# Side-chain swaps in a minibinder against a DUF4268 protein

The binder covered a largely helical surface of the DUF4268 domain-containing protein from a Flavobacteriales bacterium, where isoleucine, tyrosine and cysteine side chains lie beside a lysine-rich edge.

Target sequence: MWSKEESRNRKMRFFTNFGIYMKKYIPEYGEKIRWVNYRTGVNDIKFKIECQKKISRVCIDIVHKDQSIREIFYEQFEEFKSILNQSMDEMVWIKKYRLDSGYYIARIYTELTGPSINSESDWGEIYCFIEKNLIALHEFWEVSQDIFRDLDN

Starting 64-residue binder: VEELVEKAKSGDITAEELKEFLEMLDSGELGNDKEKASAFLKAYFSKGSFTPEHQEVLAEAARR

The predicted pose of the binder on its target:
Amino acid sequence: MWSKEESRNRKMRFFTNFGIYMKKYIPEYGEKIRWVNYRTGVNDIKFKIECQKKISRVCIDIVHKDQSIREIFYEQFEEFKSILNQSMDEMVWIKKYRLDSGYYIARIYTELTGPSINSESDWGEIYCFIEKNLIALHEFWEVSQDIFRDLDN
Amino acid sequence: VEELVEKAKSGDITAEELKEFLEMLDSGELGNDKEKASAFLKAYFSKGSFTPEHQEVLAEAARR
């Protein structure tokens, strides 16, 4: 139904508007938080937002090339599983997730099914879902990131 | 500001009113009042208008 240009423009508007939606989280000090391109401070750990037809996800991606190292980081996240479950929506834990490129990562994610990026009337609901989970993840990361940095050494 | 929050809850925010609120948010006139900012933004994105004029206001605010 949508041309490639129309889909790209909608996705761009979607994330532009999400950035505005998140402006309510203005830090008193320091630089603005990059909610869409979150900076974890650990090269091999990414926090990713994926929005597709009828599926939106907030993901923790462990992207190291070496599977043994990915498993070390994954097992460290498992130590925090109870804490994550208290603040985030139900998460799916996958040690070996195959990307479309054929590369493997570890992925821990929560998803919202039904509301679609292709329906602008759904965007508010998607934003609330992303906000809840991304704020919870940010707060978790603020207190736990040093453990993961130490592991990287 | 409270008037704009109530208008957002009824879905009656014009592009000019949206611009006014976003300018207050960016300028710090809200004084880091996250509750008012959250109330406005949640209401606007739930019930508000997304005409081309509104979308231009949002795009301009994002460039700031």

All structures and binding effects were computed rather than measured, and may be mistaken. Each trial applied swaps to the current lead, meaning the best binder up to that point.

## The central patch and its lysine edge

Trial 1 made K34L/F45W. Binder Lys34 had grazed target Lys24 and Ile26, while Phe45 lay against target Asn17, Ile20, Tyr21 and Tyr127. With these swaps, predicted binding weakened. Leu34 rested on target Lys24 and Tyr25, and Trp45 kept the phenylalanine's partners, so the contacts did not explain the loss.

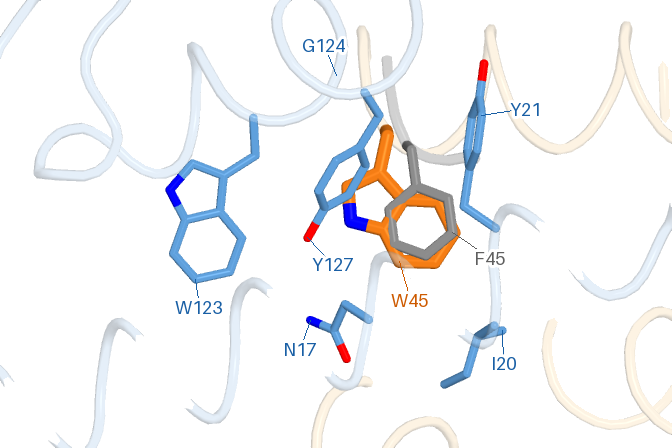
F45W beside target Asn17, Ile20, Tyr21 and Tyr127, with the old side chain gray, the new orange and target residues blue. Throughout, dashed lines are the polar contacts of just the one model drawn; some don't hold up in repeat predictions, and the text doesn't count them.

Trial 2 made A37D/S38V/F50L. Binder Ala37 and Ser38 had touched target Lys24, and Phe50 had brushed target Glu120. In the model, the binder appeared no better or worse. Asp37 made no stable contact, Val38 kept Lys24, and Leu50 reached target Trp123, so gains and losses may have cancelled.

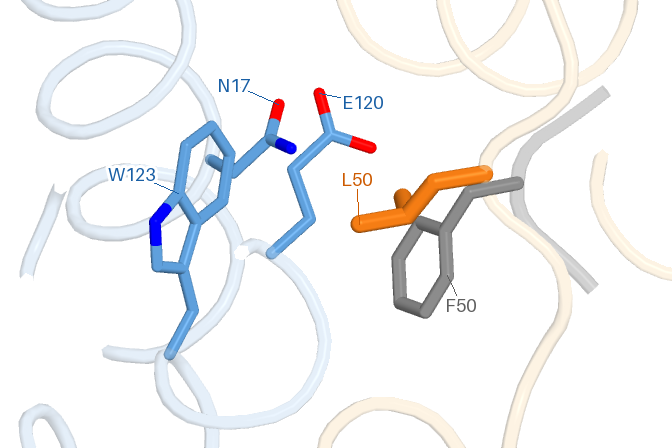
F50L with target Asn17, Glu120 and Trp123.

Trial 3 made Q55L/L58M in helix 4, where Gln55 had hydrogen-bonded to target Asn17 and Leu58 had covered target Ile20. The variant was predicted to bind far less strongly. It could not be placed reliably, perhaps through losing a polar group, a well-fitting leucine, or both.

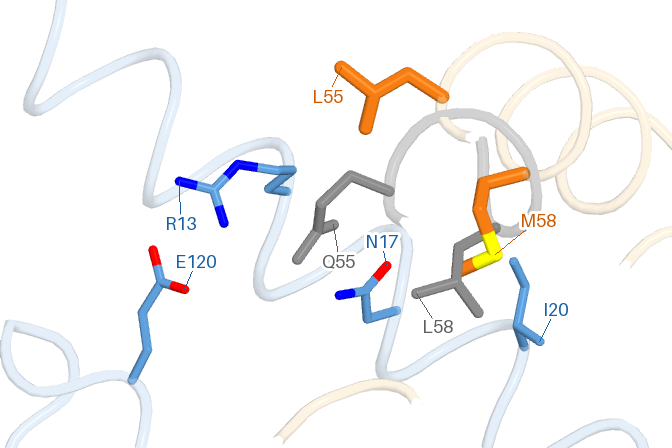
Q55L/L58M with target Arg13, Asn17 and Ile20.

Trial 4 made D26W/L41I. Binder Asp26 had formed a salt bridge with target Lys23, and Leu41 had met target Tyr21 and Lys24. When these swaps were introduced, predicted binding fell sharply. No dependable complex emerged; removing the charge or adding a β-branched helix residue could have been responsible.

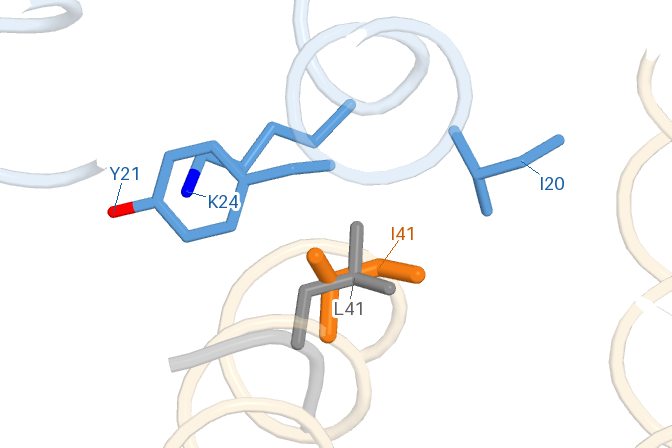
L41I with target Ile20, Tyr21 and Lys24.

Trial 5 made L22R/L25F/A37M, at positions touching target Ile20, Lys23 and Lys24, respectively. The modelled binder appeared much worse at binding. Its placement was uncertain, but three larger side chains, one positive, may have suited this lysine-rich edge poorly.

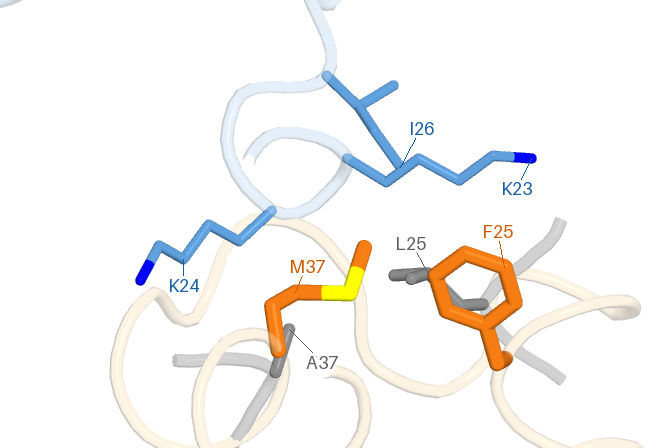
L25F/A37M overlaid on the earlier design's pose, with target Lys23, Lys24 and Ile26.

## The binder's loop and neighbouring helices

Trial 6 made S49N/F50P in the loop after helix 3, where Ser49 had no lasting contact and Phe50 skimmed target Glu120. The variant was predicted to bind more strongly and replaced the starting design as the current lead. Both new residues only brushed Glu120, but packing shifted elsewhere, with binder Lys42 moving from target Tyr21 to Cys128. A reshaped loop may have adjusted how the helices sat.

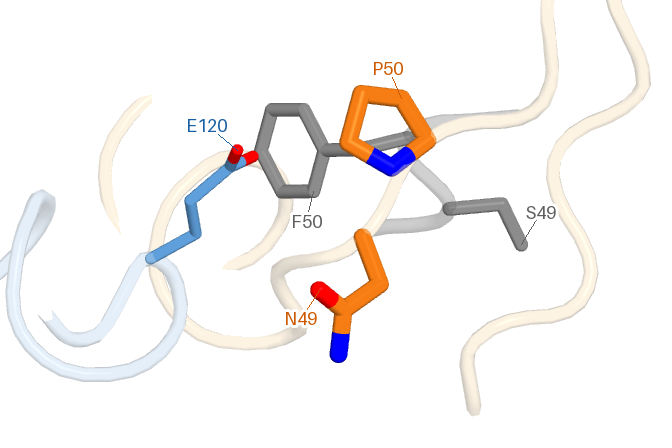
S49N/F50P with target Glu120.

Trial 7 made N49S/A61R. Binder Asn49 had grazed target Glu120, and Ala61 had made a backbone hydrogen bond to target Lys23. These swaps weakened predicted binding. Ser49 still grazed Glu120, while Arg61 pressed against target Ile20 and Lys23, and binder Asp26 lost its salt bridge. Repulsion between Arg61 and Lys23 was a plausible cause.

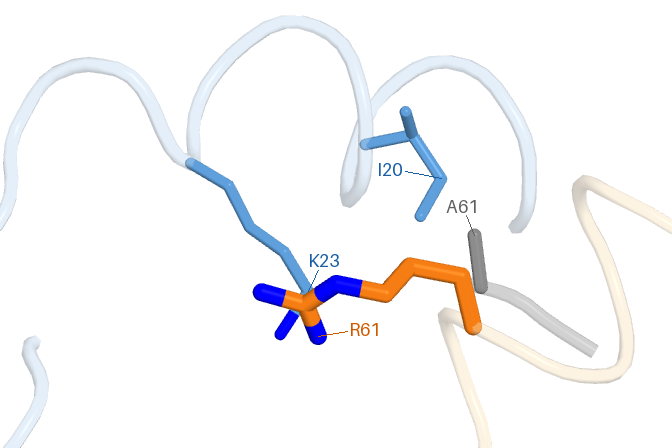
A61R with target Ile20 and Lys23.

Trial 8 made K42L/A62G/R63K. Binder Lys42 had touched target Cys128, Ala62 had met target Ile20, and Arg63 had no regular partner. In the model, binding appeared far better, and this became the current lead. Leu42 covered target Gly124 and Cys128, Gly62 skimmed target Thr16 and Ile20, and Lys63 stayed free. Leucine probably suited its uncharged partners, and glycine may have allowed binder Ala61's new packing against Ile20, although no swap was tested alone.

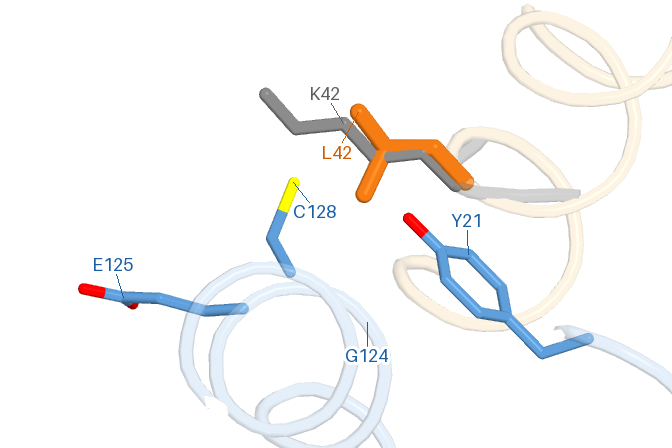
K42L with target Tyr21, Gly124 and Cys128.

Trial 9 made L22M/L25F in helix 2. Leu22 had grazed target Ile20, and Leu25 had lain against target Lys23 and Lys24. The variant was predicted to bind much less strongly. Met22 settled on Ile20 and Phe25 kept both lysines, but binder Asp26 and Ala61 lost packing against Lys23 and Ile20, respectively. The new side chains may have displaced their neighbours.

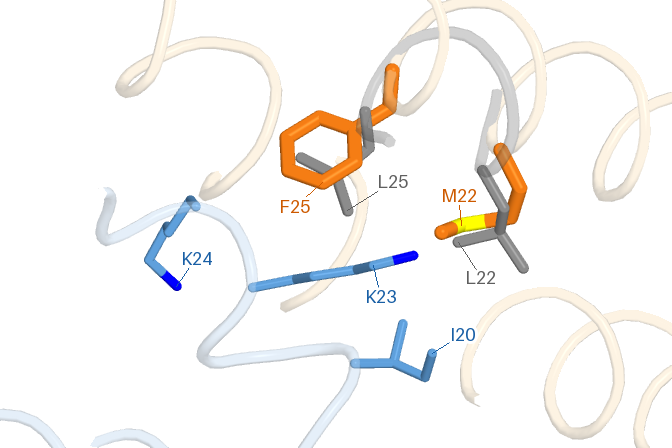
L22M/L25F with target Ile20, Lys23 and Lys24.

## Outlying positions and the faces of helices 3 and 4

Trial 10 made E23D/D33Q at two binder positions without persistent target contacts. Their introduction left predicted binding essentially unchanged, and neither was kept. The new residues also stayed off the target, which probably explained the indifference.

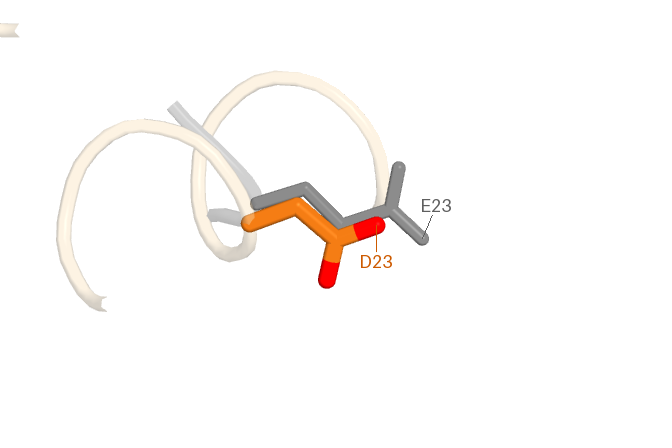
E23D, with no target residue close enough to draw.

Trial 11 made F45Q/Q55Y/R64W. Binder Phe45 had contacted target Asn17, Tyr21 and Tyr127, with a hydrogen bond between its backbone and that of target Gly124. Gln55 had touched target Arg13, and Arg64 had sat near target Lys23, with a backbone hydrogen bond to target Lys32. Modelled binding appeared far worse, and no reliable arrangement was found. Losing the central aromatic ring was a likely contributor, though the two added aromatics could also have interfered.

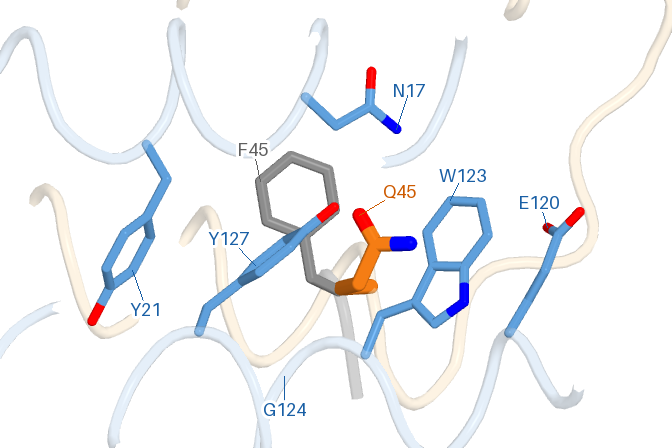
F45Q with target Asn17, Tyr21, Gly124 and Tyr127.

Trial 12 made V5I/H54Q in helices 1 and 4, where neither residue had engaged the target. The variant was predicted to bind more strongly and became the current lead. Ile5 and Gln54 found no steady partners either, so the contacts left the gain unexplained.

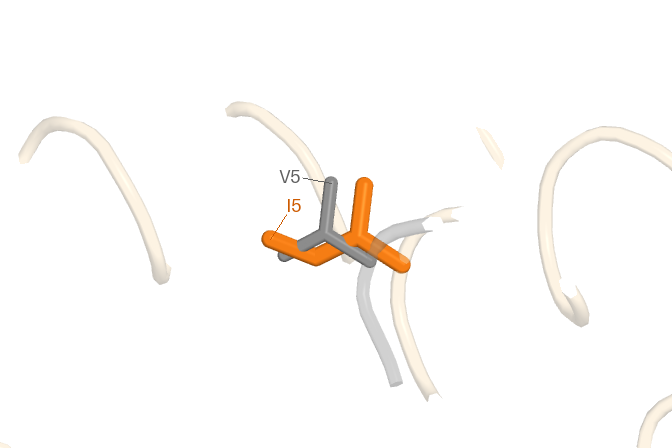
V5I, with no target residue close enough to draw.

Trial 13 made E23D/A59E, again at binder positions lacking stable contacts. With these swaps, predicted binding weakened. Asp23 stayed free, Glu59 brushed target Arg13 and Thr16, and binder Ala61 came off target Ile20. Because E23D had been tolerated in trial 10, A59E was the likelier cause, perhaps by shifting helix 4.

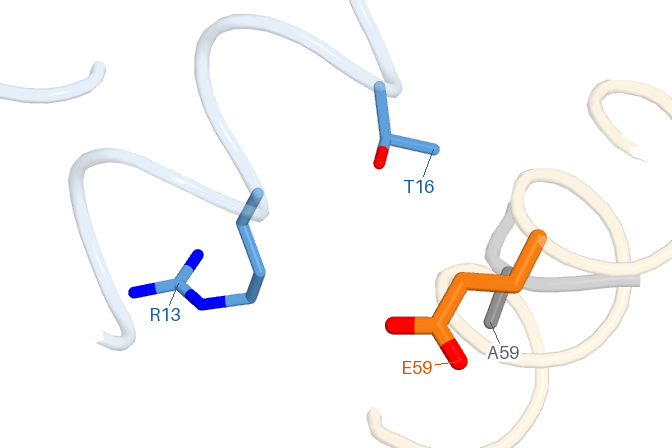
A59E with target Arg13 and Thr16.

Trial 14 made K47T/R64Y. Binder Lys47 had grazed target Ser121, and Arg64 had lain near the similarly charged target Lys23. In the model, the binder appeared worse at binding. Thr47 still grazed Ser121, and Tyr64 made a backbone hydrogen bond to target Lys32; neither contact accounted for the decline.

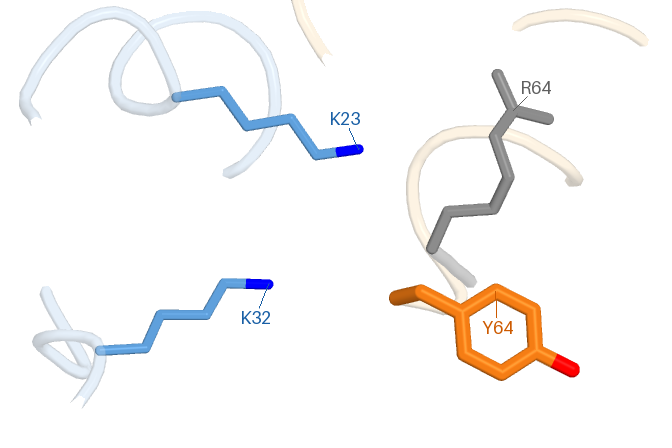
R64Y with target Lys23 and Lys32.

Trial 15 made E2D/E56A, replacing binder glutamates with no consistent target partner. The variant was predicted to bind about as strongly and was set aside. Asp2 and Ala56 likewise stayed clear, presumably contributing little.

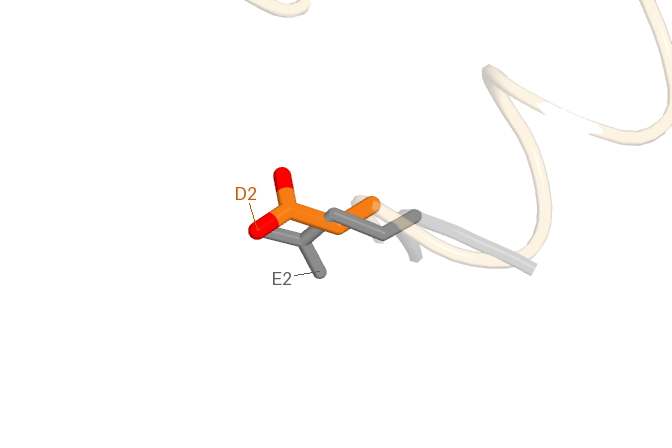
E2D, with no target residue close enough to draw.

Trial 16 made K47V/Q55N/R64N. Binder Lys47 had skimmed target Ser121, Gln55 had rested on target Arg13, and Arg64 had neighboured target Lys23. The swaps left predicted binding essentially unchanged and were dropped. Val47 still skimmed Ser121, Asn55 hydrogen-bonded to Arg13, and Asn64 made a backbone hydrogen bond to target Lys32. Such peripheral bonds may gain little over bonds to water.

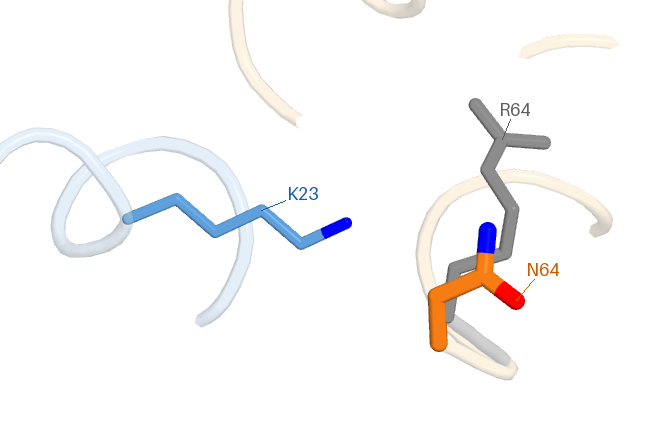
R64N with target Lys23.

Trial 17 made L41F/S46E/G62A. Binder Leu41 had lain against target Tyr21, Ser46 had brushed target Ser121, Gly124 and Glu125, and Gly62 had skimmed target Thr16 and Ile20. Modelled binding appeared far worse. Phe41 kept Tyr21 and joined Ala62 against Ile20, Glu46 brushed only Ser121, and binder Phe45 lost its backbone bond to Gly124. Added bulk, or a negative charge near Glu125, may have unseated helix 3.

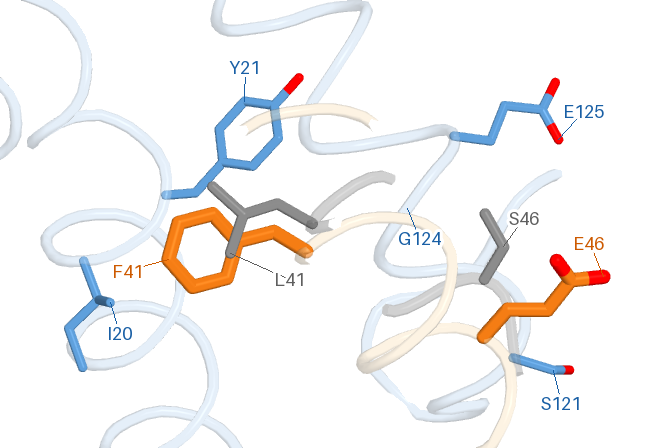
L41F/S46E with target Ile20, Tyr21, Ser121, Gly124 and Glu125.

Trial 18 made K34R/R64D. Binder Lys34 had rested on target Lys24 and Tyr25, with Arg64 near target Lys23. The variant was predicted to bind about as strongly, so the current lead stood. Arg34 kept both partners and hydrogen-bonded to the Lys24 backbone, while Asp64 grazed target Lys32. The repulsion removed at the terminus had probably been mild.

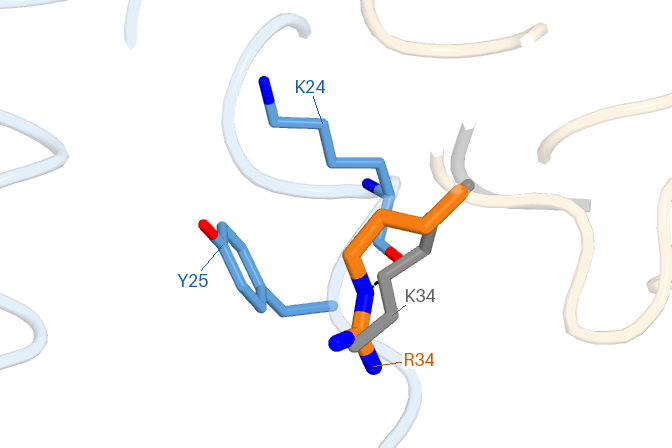
K34R with target Lys24 and Tyr25.

## The whole interface

The best design came from trial 12 and carried V5I/K42L/S49N/F50P/H54Q/A62G/R63K. It was predicted to bind far better than the start, with a confidently modelled interface.

Final binder: VEELIEKAKSGDITAEELKEFLEMLDSGELGNDKEKASAFLLAYFSKGNPTPEQQEVLAEAGKR

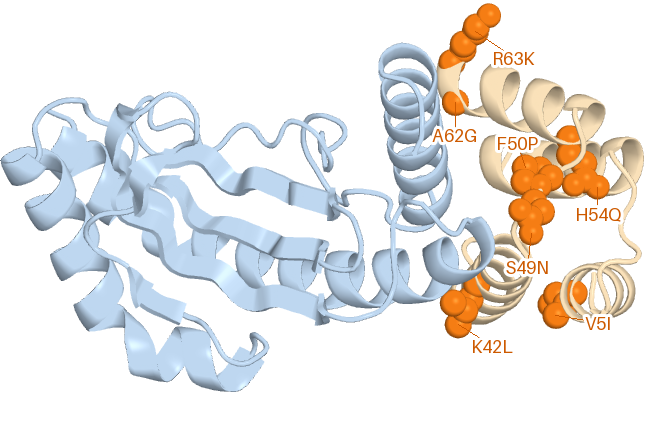
The final complex, with the target pale blue, the binder pale orange and side chains differing from the start as orange spheres.

The predictions favored a hydrophobic helix 3, with Phe45 against target Asn17, Tyr21 and Tyr127, Leu41 on target Tyr21, and Leu42 over target Gly124 and Cys128. Binder Leu58 and Ala61 covered target Ile20, Leu25 and the acidic Asp26 held target Lys23, and an amide side chain at position 55 suited target Arg13. The binder's Asn49–Pro50 loop, Gly62, Ile5 and Gln54 also came with gains, though only in combinations.

The predictions argued against bulkier residues at binder positions 25, 41 and 45, a positive charge at 61, and removal of the Asp26 charge or Phe45 ring, each inferred from grouped swaps. Overall, they favored preserving a close fit, since extra contacts alone did not reliably improve computed binding.